# Side-chain substitutions in a minibinder against a Mitsuokella YopX domain protein

The target is a YopX protein domain-containing protein from Mitsuokella, and the sequence used may represent a single domain of it. The site examined is largely helical, with adjoining loops and a short stretch of strand.

Target sequence: MSKYEKMAKYLGVEMNAPFNVKAATGYIFGCPYRVTENGIYDRSGNRAQLNELGAMFSGTTKIVPCENKREAMHMGDIFYYIDIDGNIKYGYWMNECKHLGIFGNVFKNKDEAREYSNKIQVILNNRK

The starting design is a 63-residue minibinder: GVYVFKIDGYVLIIDDDGEEVKAIPASEVNPKPLPSKNPDDLSEEEQYDIAILFMEKIVELRQ

A model of the two together, with the target as the first chain:
């Protein structure tokens, strides 16, 4: 078990799964982190430094898994989405993309986006 | 000597030989401040090695 796998196990998260760090006051730090094969990284791709790691490991904070897949996206990542007309479009992840994430309309590959577009059409066409 | 790191309410003490590591709640340390090594003097890999030592000692303290 690598040291990064030990860190993920200690934090109670899966590798590459995004999580937030919650202070005792209830405040959630604004930078989701993830444990990777070579470090713990924040949303911007910066490697967590010793003081951040100390806060994670000391037991004074609570580790909270993120609710949806859009929080795993990093600045500049290519993503696909279903537009208002049902077409598959792509973009580069930035703050302007947050509106797409409300229903999880963010996909890592085009085929996945198309699959869900088709599923949505079937569901809507067959609603009672 | 020793290397001393202040980490989130703990004082982590590492023998300069690397043989012994202690994590002590800051409230239990002598009230005079100990000299501490600036984290900016550490490589990223050293920071992660120190962090895993801290994590392991916190686990021991909770047993």
């Amino acid at each position: 078990m690598s040291k990064y796998e030990k860190m993920a196990k200690y934090l109670g998260v899966e590798m590459n799964a995004p999580f937030n760090v919650k202070a005792a006051t209830g405040y959630i730090f604004g930078c989701p982190y993830r444990v990777t094969e070579n470090g713990i990284y924040d949303r911007s791709g910066n490697r967590a430094q010793l003081n951040e790691l100390g806060a994670m490991f000391s037991g004074t904070t609570k580790i909270v898994p993120c609710e949806n897949k859009r929080e795993a996206m990093h600045m500049g990542d290519i993503f696909y989405y279903i537009d208002i007309d049902g077409n598959i479009k792509y973009g580069y992840w930035m703050n302007e993309c947050k509106h797409l994430g409300i229903f999880g309309n963010v996909f890592k590959n085009k085929d996945e986006a198309r699959e869900y577009s088709n599923k949505i059409q079937v569901i809507l066409n067959n609603r009672k | 000597g020793v290397y001393v790191f202040k980490i989130d309410g703990y004082v982590l003490i590492i023998d300069d030989d690397g043989e012994e590591v202690k994590a002590i709640p800051a409230s239990e340390v002598n009230p005079k401040p100990l000299p501490s090594k600036n984290p900016d003097d550490l490589s990223e890999e050293e920071q992660y090695d120190i962090a895993i030592l801290f994590m392991e000692k916190i686990v021991e303290l909770r047993q």

Every structure and binding outcome described here is computed, not measured. Each design is made from the current lead, the best design up to that point, and compared with it. The starting design, which has no reliably predicted position on the target, is the first lead.

## The binder's helix and first strand

The first design puts tryptophan in place of Tyr48, Ile52 and Ile58, all in the binder's helix and none with defined target contacts. Predicted binding is weaker, and the substitutions are dropped. The complex remains uncertain, so contacts cannot explain the result.

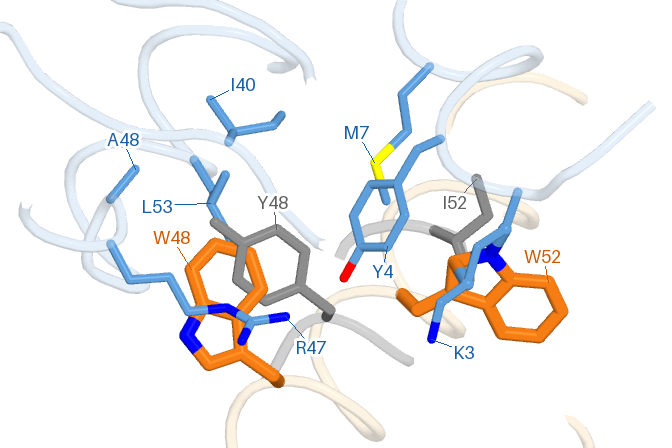
Tryptophan in place of binder Tyr48 and Ile52, near target Lys3, Tyr4, Met7 and Arg47, with old side chains gray, new ones orange and target residues blue. Only one of the repeated predictions is pictured each time, with dashes for its possible hydrogen bonds; only those that persist from model to model count as bonds in the text.

The next design has tyrosine in place of Phe5 in the binder's first strand, along with threonine in place of Ile50 and valine in place of Met55 in the helix. These residues also lack known target partners. Computed binding goes down, and the starting design remains the lead. No dependable binding arrangement emerges, and no single substitution can be blamed.

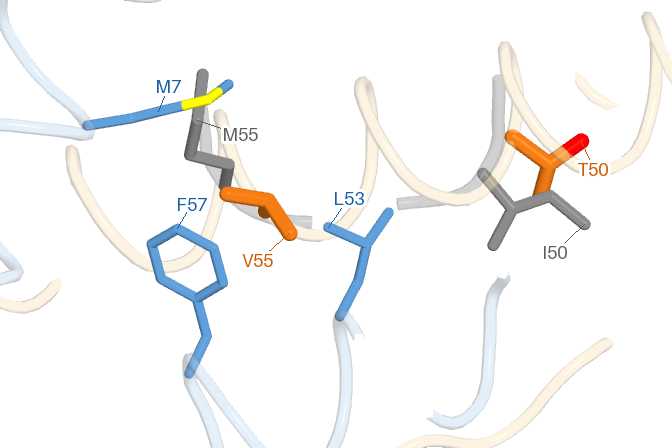
Valine in place of binder Met55 and threonine in place of Ile50, with the old binder laid onto the new pose beside target Met7, Leu53 and Phe57.

Phenylalanine in place of Ile52, a helix residue with no established contacts, is then tested alone. This design is a better predicted binder and becomes the current lead. The complex now has a well-defined arrangement, with Phe52 resting against target Lys3, Lys6 and Met7. The flat ring probably covers the methionine and the hydrocarbon stems of the lysines better than the shorter, branched isoleucine can.

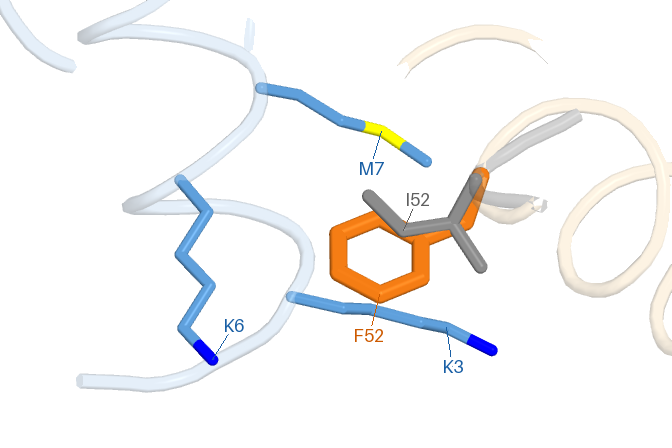
Phenylalanine in place of binder Ile52, with target Lys3, Lys6 and Met7.

## The polar contacts

One design combines glutamine in place of Asp8 with aspartate in place of both Glu45 and Tyr48. Asp8, in a binder loop, lies against target Gly54, Ala55 and Ser58 and hydrogen-bonds to Ser58 and Thr60. In the helix, Glu45 forms a salt bridge with target Arg47. Tyr48 contacts target Tyr4, Gly39, Arg47 and Leu53 and hydrogen-bonds to the backbone of Ile40 and Ala48.

Computed binding goes up, and all three substitutions are carried forward. Gln8 keeps the packing but loses the hydrogen bonds, while Asp45 retains the salt bridge. Asp48 touches less of the target than tyrosine does, but it hydrogen-bonds to and packs against target Tyr4 and gains a salt bridge with Arg47. More negative charge beside that arginine is a plausible source of the gain, although the substitutions are not tested separately.

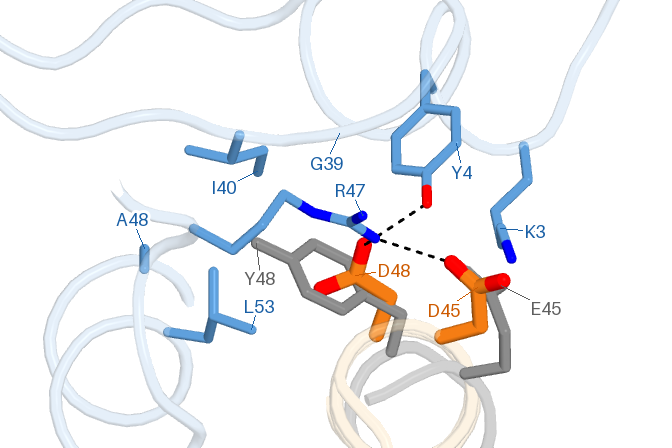
Aspartate in place of binder Tyr48 and Glu45, with target residues including Tyr4, Ile40, Arg47 and Leu53.

Another design places glutamate at Asp16, a binder loop residue with no persistent target contact, and proline in place of Glu44, which lies against target Arg47 and forms a salt bridge with it. Predicted binding is essentially unchanged, so the lead stays. Glu16 makes no lasting contact either, and Pro44 keeps the packing without the charge pair. That salt bridge appears dispensable, perhaps because binder Asp45 and Asp48 also engage the arginine.

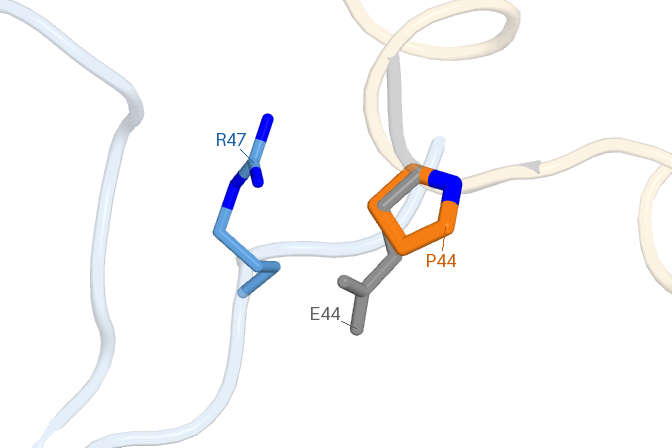
Proline in place of binder Glu44, beside target Arg47.

Proline in place of Glu44, the neighbor of target Arg47, is next joined by asparagine in place of Asp49 and isoleucine in place of Val59. Asp49 forms a salt bridge with target Lys3, and Val59 sits against target Tyr10. Computed binding holds about level, and none of these is kept. Pro44 again only packs against the arginine, Asn49 hydrogen-bonds to Lys3, and Ile59 still meets Tyr10. Each position keeps its partner, which may explain the lack of change.

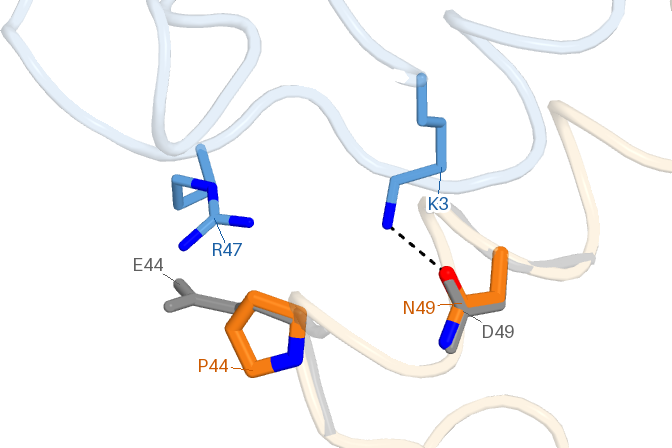
Proline in place of binder Glu44 and asparagine in place of Asp49, with target Arg47 and Lys3.

## The hydrophobic face of the helix

The following design has asparagine in place of Phe54 and isoleucine in place of Met55. In the current lead, Phe54 covers target Gly54, Phe57 and Ser58, while Met55 reaches target Met7, Tyr10 and Phe57. Predicted binding is much weaker, and the design is set aside. The binder no longer has a reliable placement. Exchanging a ring for a small polar group and a flexible chain for a branched one could each disrupt the packing around target Phe57, and this design cannot separate the two.

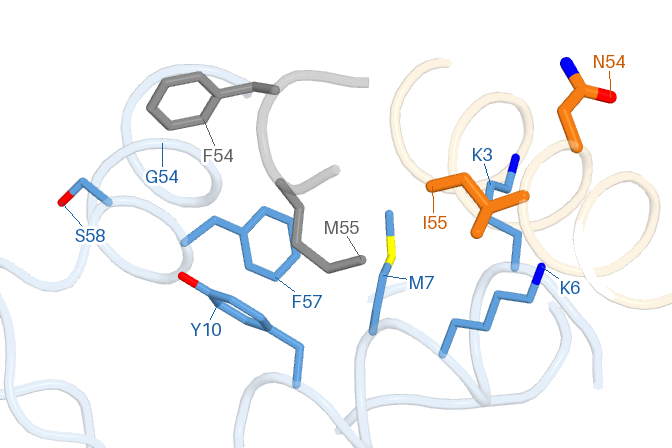
Isoleucine in place of binder Met55 and asparagine in place of Phe54, laid onto the earlier design's pose near target Met7, Tyr10, Gly54, Phe57 and Ser58.

Tryptophan in place of Phe52 is paired with leucine in place of Phe54. The first ring contacts target Lys3, Lys6 and Met7, and the second target Gly54, Phe57 and Ser58. The result is a far poorer predicted binder with an uncertain position on the target, and both phenylalanines stay. Since the new residues are also hydrophobic, shape probably matters: tryptophan may be too large, leucine may cover too little, or both.

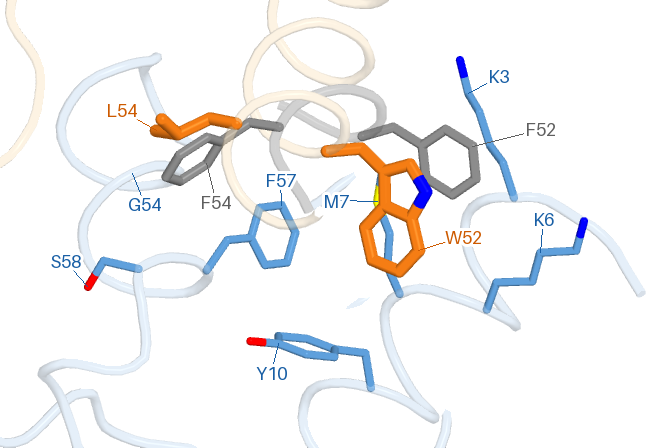
Tryptophan in place of binder Phe52 and leucine in place of Phe54, with target residues including Lys3, Lys6, Met7 and Phe57.

## The loops and interface margins

In the binder's loops, glutamate in place of Gln8 is combined with serine in place of Asn30. Gln8 touches target Gly54, Ala55 and Ser58, whereas Asn30 has no regular partner on the target. Computed binding barely moves, and the lead is retained. Glu8 stays against Ala55 and Ser58 but leaves Gly54, and Ser30 gains no contact. This uncharged patch seems to have little preference between an amide and an acid.

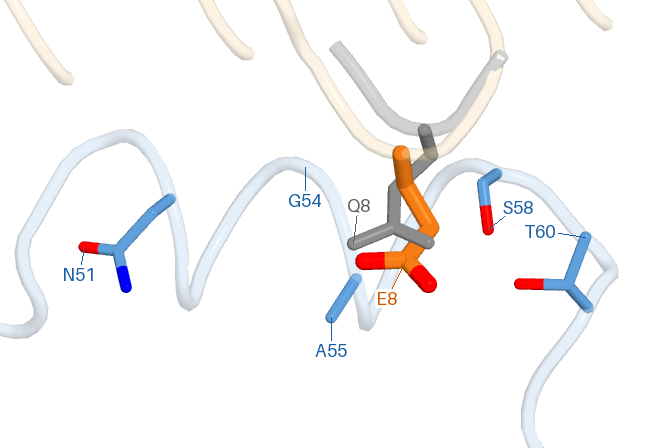
Glutamate in place of binder Gln8, with target residues including Gly54, Ala55 and Ser58.

Asparagine in place of Asp49, the helix residue that forms a salt bridge with target Lys3, is now examined alone. Predicted binding is about the same, and the substitution is not adopted here. Asn49 hydrogen-bonds to the lysine, suggesting that a neutral polar partner serves about as well as a charged one.

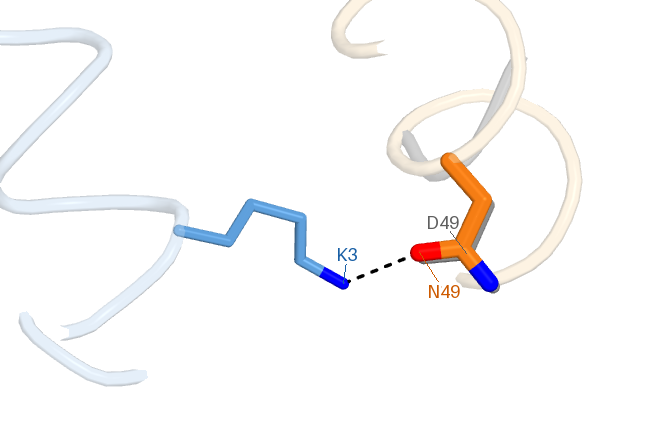
Asparagine in place of binder Asp49 as the only substitution, with target Lys3.

A further design carries leucine in place of Ala23, in the binder's third strand, and of Ala26, in a loop. Neither alanine is in sustained contact with the target. Predicted binding is stronger, and this design becomes the current lead. The leucines make no sustained contact either, so the interface does not explain the gain. Better packing within the binder is one untested possibility.

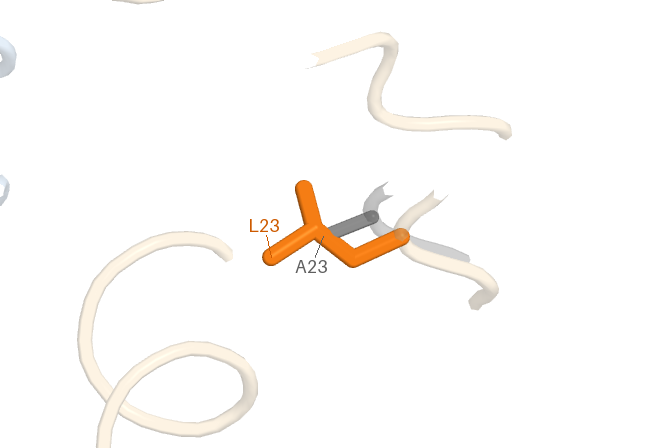
Leucine in place of binder Ala23, with no target residue near enough to be drawn.

Leucine in place of Pro33, a binder loop residue without stable target contacts, is then combined with asparagine in place of Asp49, the salt-bridge partner of target Lys3. Computed binding goes up, and both substitutions enter the lead. Asn49 again hydrogen-bonds to Lys3, while Leu33 makes no stable contact. Because Asn49 alone makes little difference in the earlier lead, Leu33 or the combination may be responsible, but the contacts do not show how.

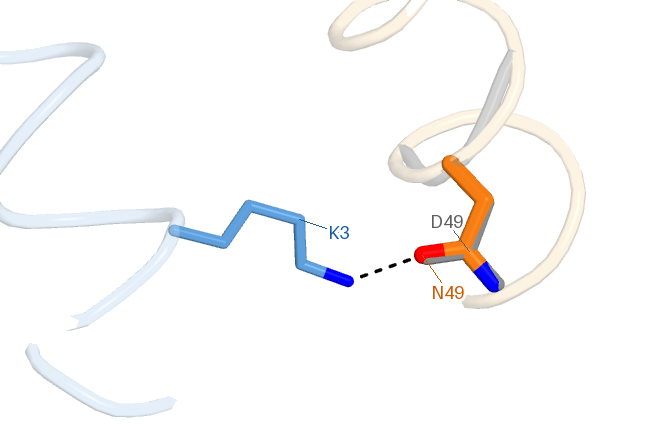
Asparagine in place of binder Asp49, from the design that also carries Leu33, with target Lys3.

## The surfaces facing target Phe57 and Leu50

Isoleucine in place of Met55, which nestles against target Met7, Tyr10 and Phe57, is tested as a single substitution. Computed binding goes down sharply, and methionine is kept. The complex loses its defined arrangement, showing that this change suffices to disrupt the prediction. Methionine's long, flexible chain probably fits where a side chain branched near the backbone cannot. The earlier designs with valine or isoleucine here are consistent with that reading.

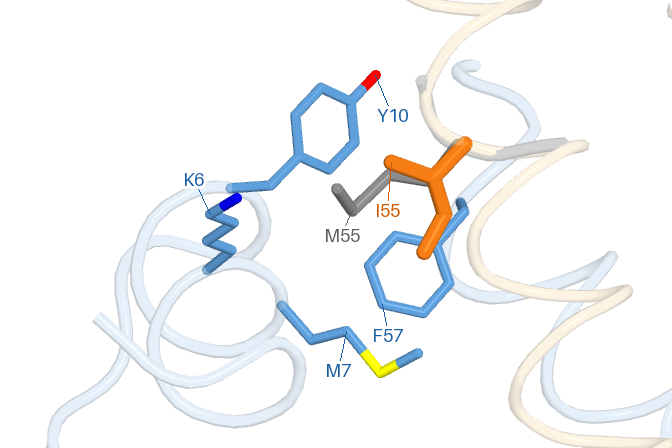
Isoleucine in place of binder Met55, with target Lys6, Met7, Tyr10 and Phe57.

The next design has alanine in place of Leu42, a binder loop residue that only grazes target Leu50. It is a poorer predicted binder and is not pursued. Ala42 has no lasting target contact, and the hydrogen bond from binder Gln47 to target Gln49 also disappears. Leu42 may therefore help hold the neighboring part of the helix in position.

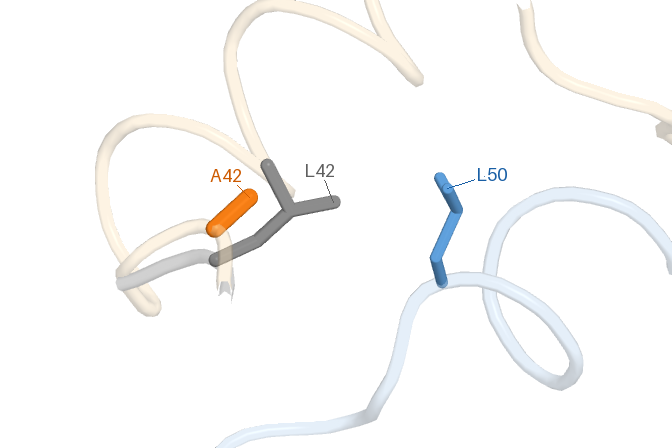
Alanine in place of binder Leu42, with target Leu50.

Another design puts tryptophan in place of Ile50, the helix residue that rests directly on target Leu50. Predicted binding is far weaker, so isoleucine stays. No trustworthy placement is found for this binder, possibly because the bulky ring does not fit the space that isoleucine fills.

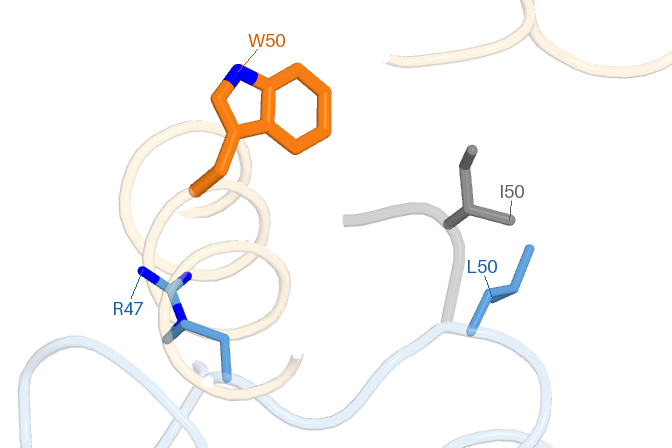
Tryptophan in place of binder Ile50, laid onto the earlier design's pose with target Arg47 and Leu50.

Alanine in place of Ile50 is combined with proline in place of Glu44. The isoleucine packs against target Leu50, and the glutamate contacts target Arg47 and forms a salt bridge with it. Computed binding goes down steeply, and the lead is unchanged. Pro44 keeps only its packing, Ala50 scarcely reaches Leu50, and binder Gln47 loses its hydrogen bond to target Gln49. Pro44 is tolerated in earlier designs, so the shortened side chain at position 50 is the likelier cause, though it is not tested alone.

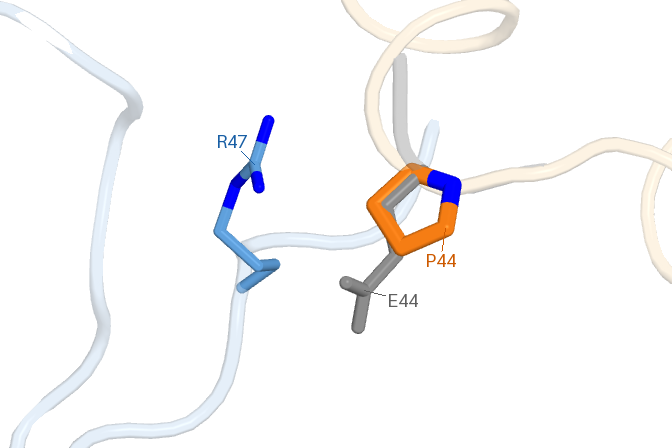
Proline in place of binder Glu44, from the design that also carries Ala50, with target Arg47.

## The assembled interface

The best design overall carries Gln8, Leu23, Leu26, Leu33, Asp45, Asp48, Asn49 and Phe52. It is a far better predicted binder than the starting design, and its interface is modelled with confidence.

Its sequence is: GVYVFKIQGYVLIIDDDGEEVKLIPLSEVNPKLLPSKNPDDLSEDEQDNIAFLFMEKIVELRQ

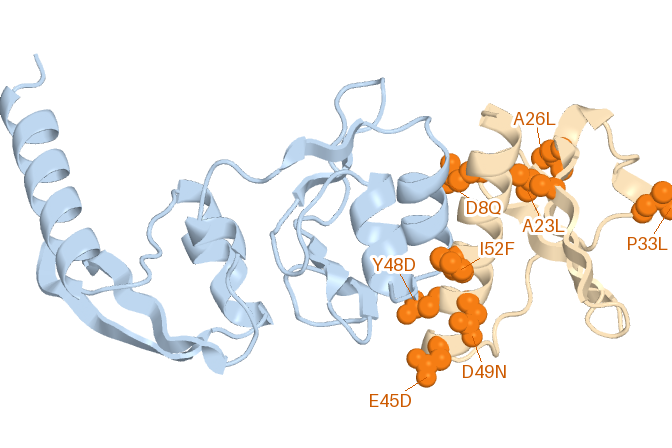
The whole final complex, with the target pale blue, the binder pale orange and side chains that differ from the start as orange spheres.

## What the target wants from a binder

The predictions favor a helix with a closely fitted hydrophobic face. It needs phenylalanine at position 52 against target Lys3, Lys6 and Met7, flexible methionine at 55 against target Met7, Tyr10 and Phe57, and a medium-sized aliphatic residue such as isoleucine at 50 against target Leu50. Binder Phe54, over target Gly54, Phe57 and Ser58, is best kept, although it is only ever replaced alongside another residue. Binder Ala51 and Val59 complete this face.

Around it, the predictions favor acidic residues at binder positions 45 and 48 for target Arg47, with Asp48 also hydrogen-bonding to target Tyr4. Binder Gln47 links to target Gln49, apparently supported by Leu42. Charge seems optional at binder positions 8, 44 and 49. Leucines at 23, 26 and 33 accompany predicted gains without steady contact with the target.

The predictions argue against branching near the backbone at position 55, a very large or very small side chain at 50, shortening Leu42, and replacing both interface phenylalanines together.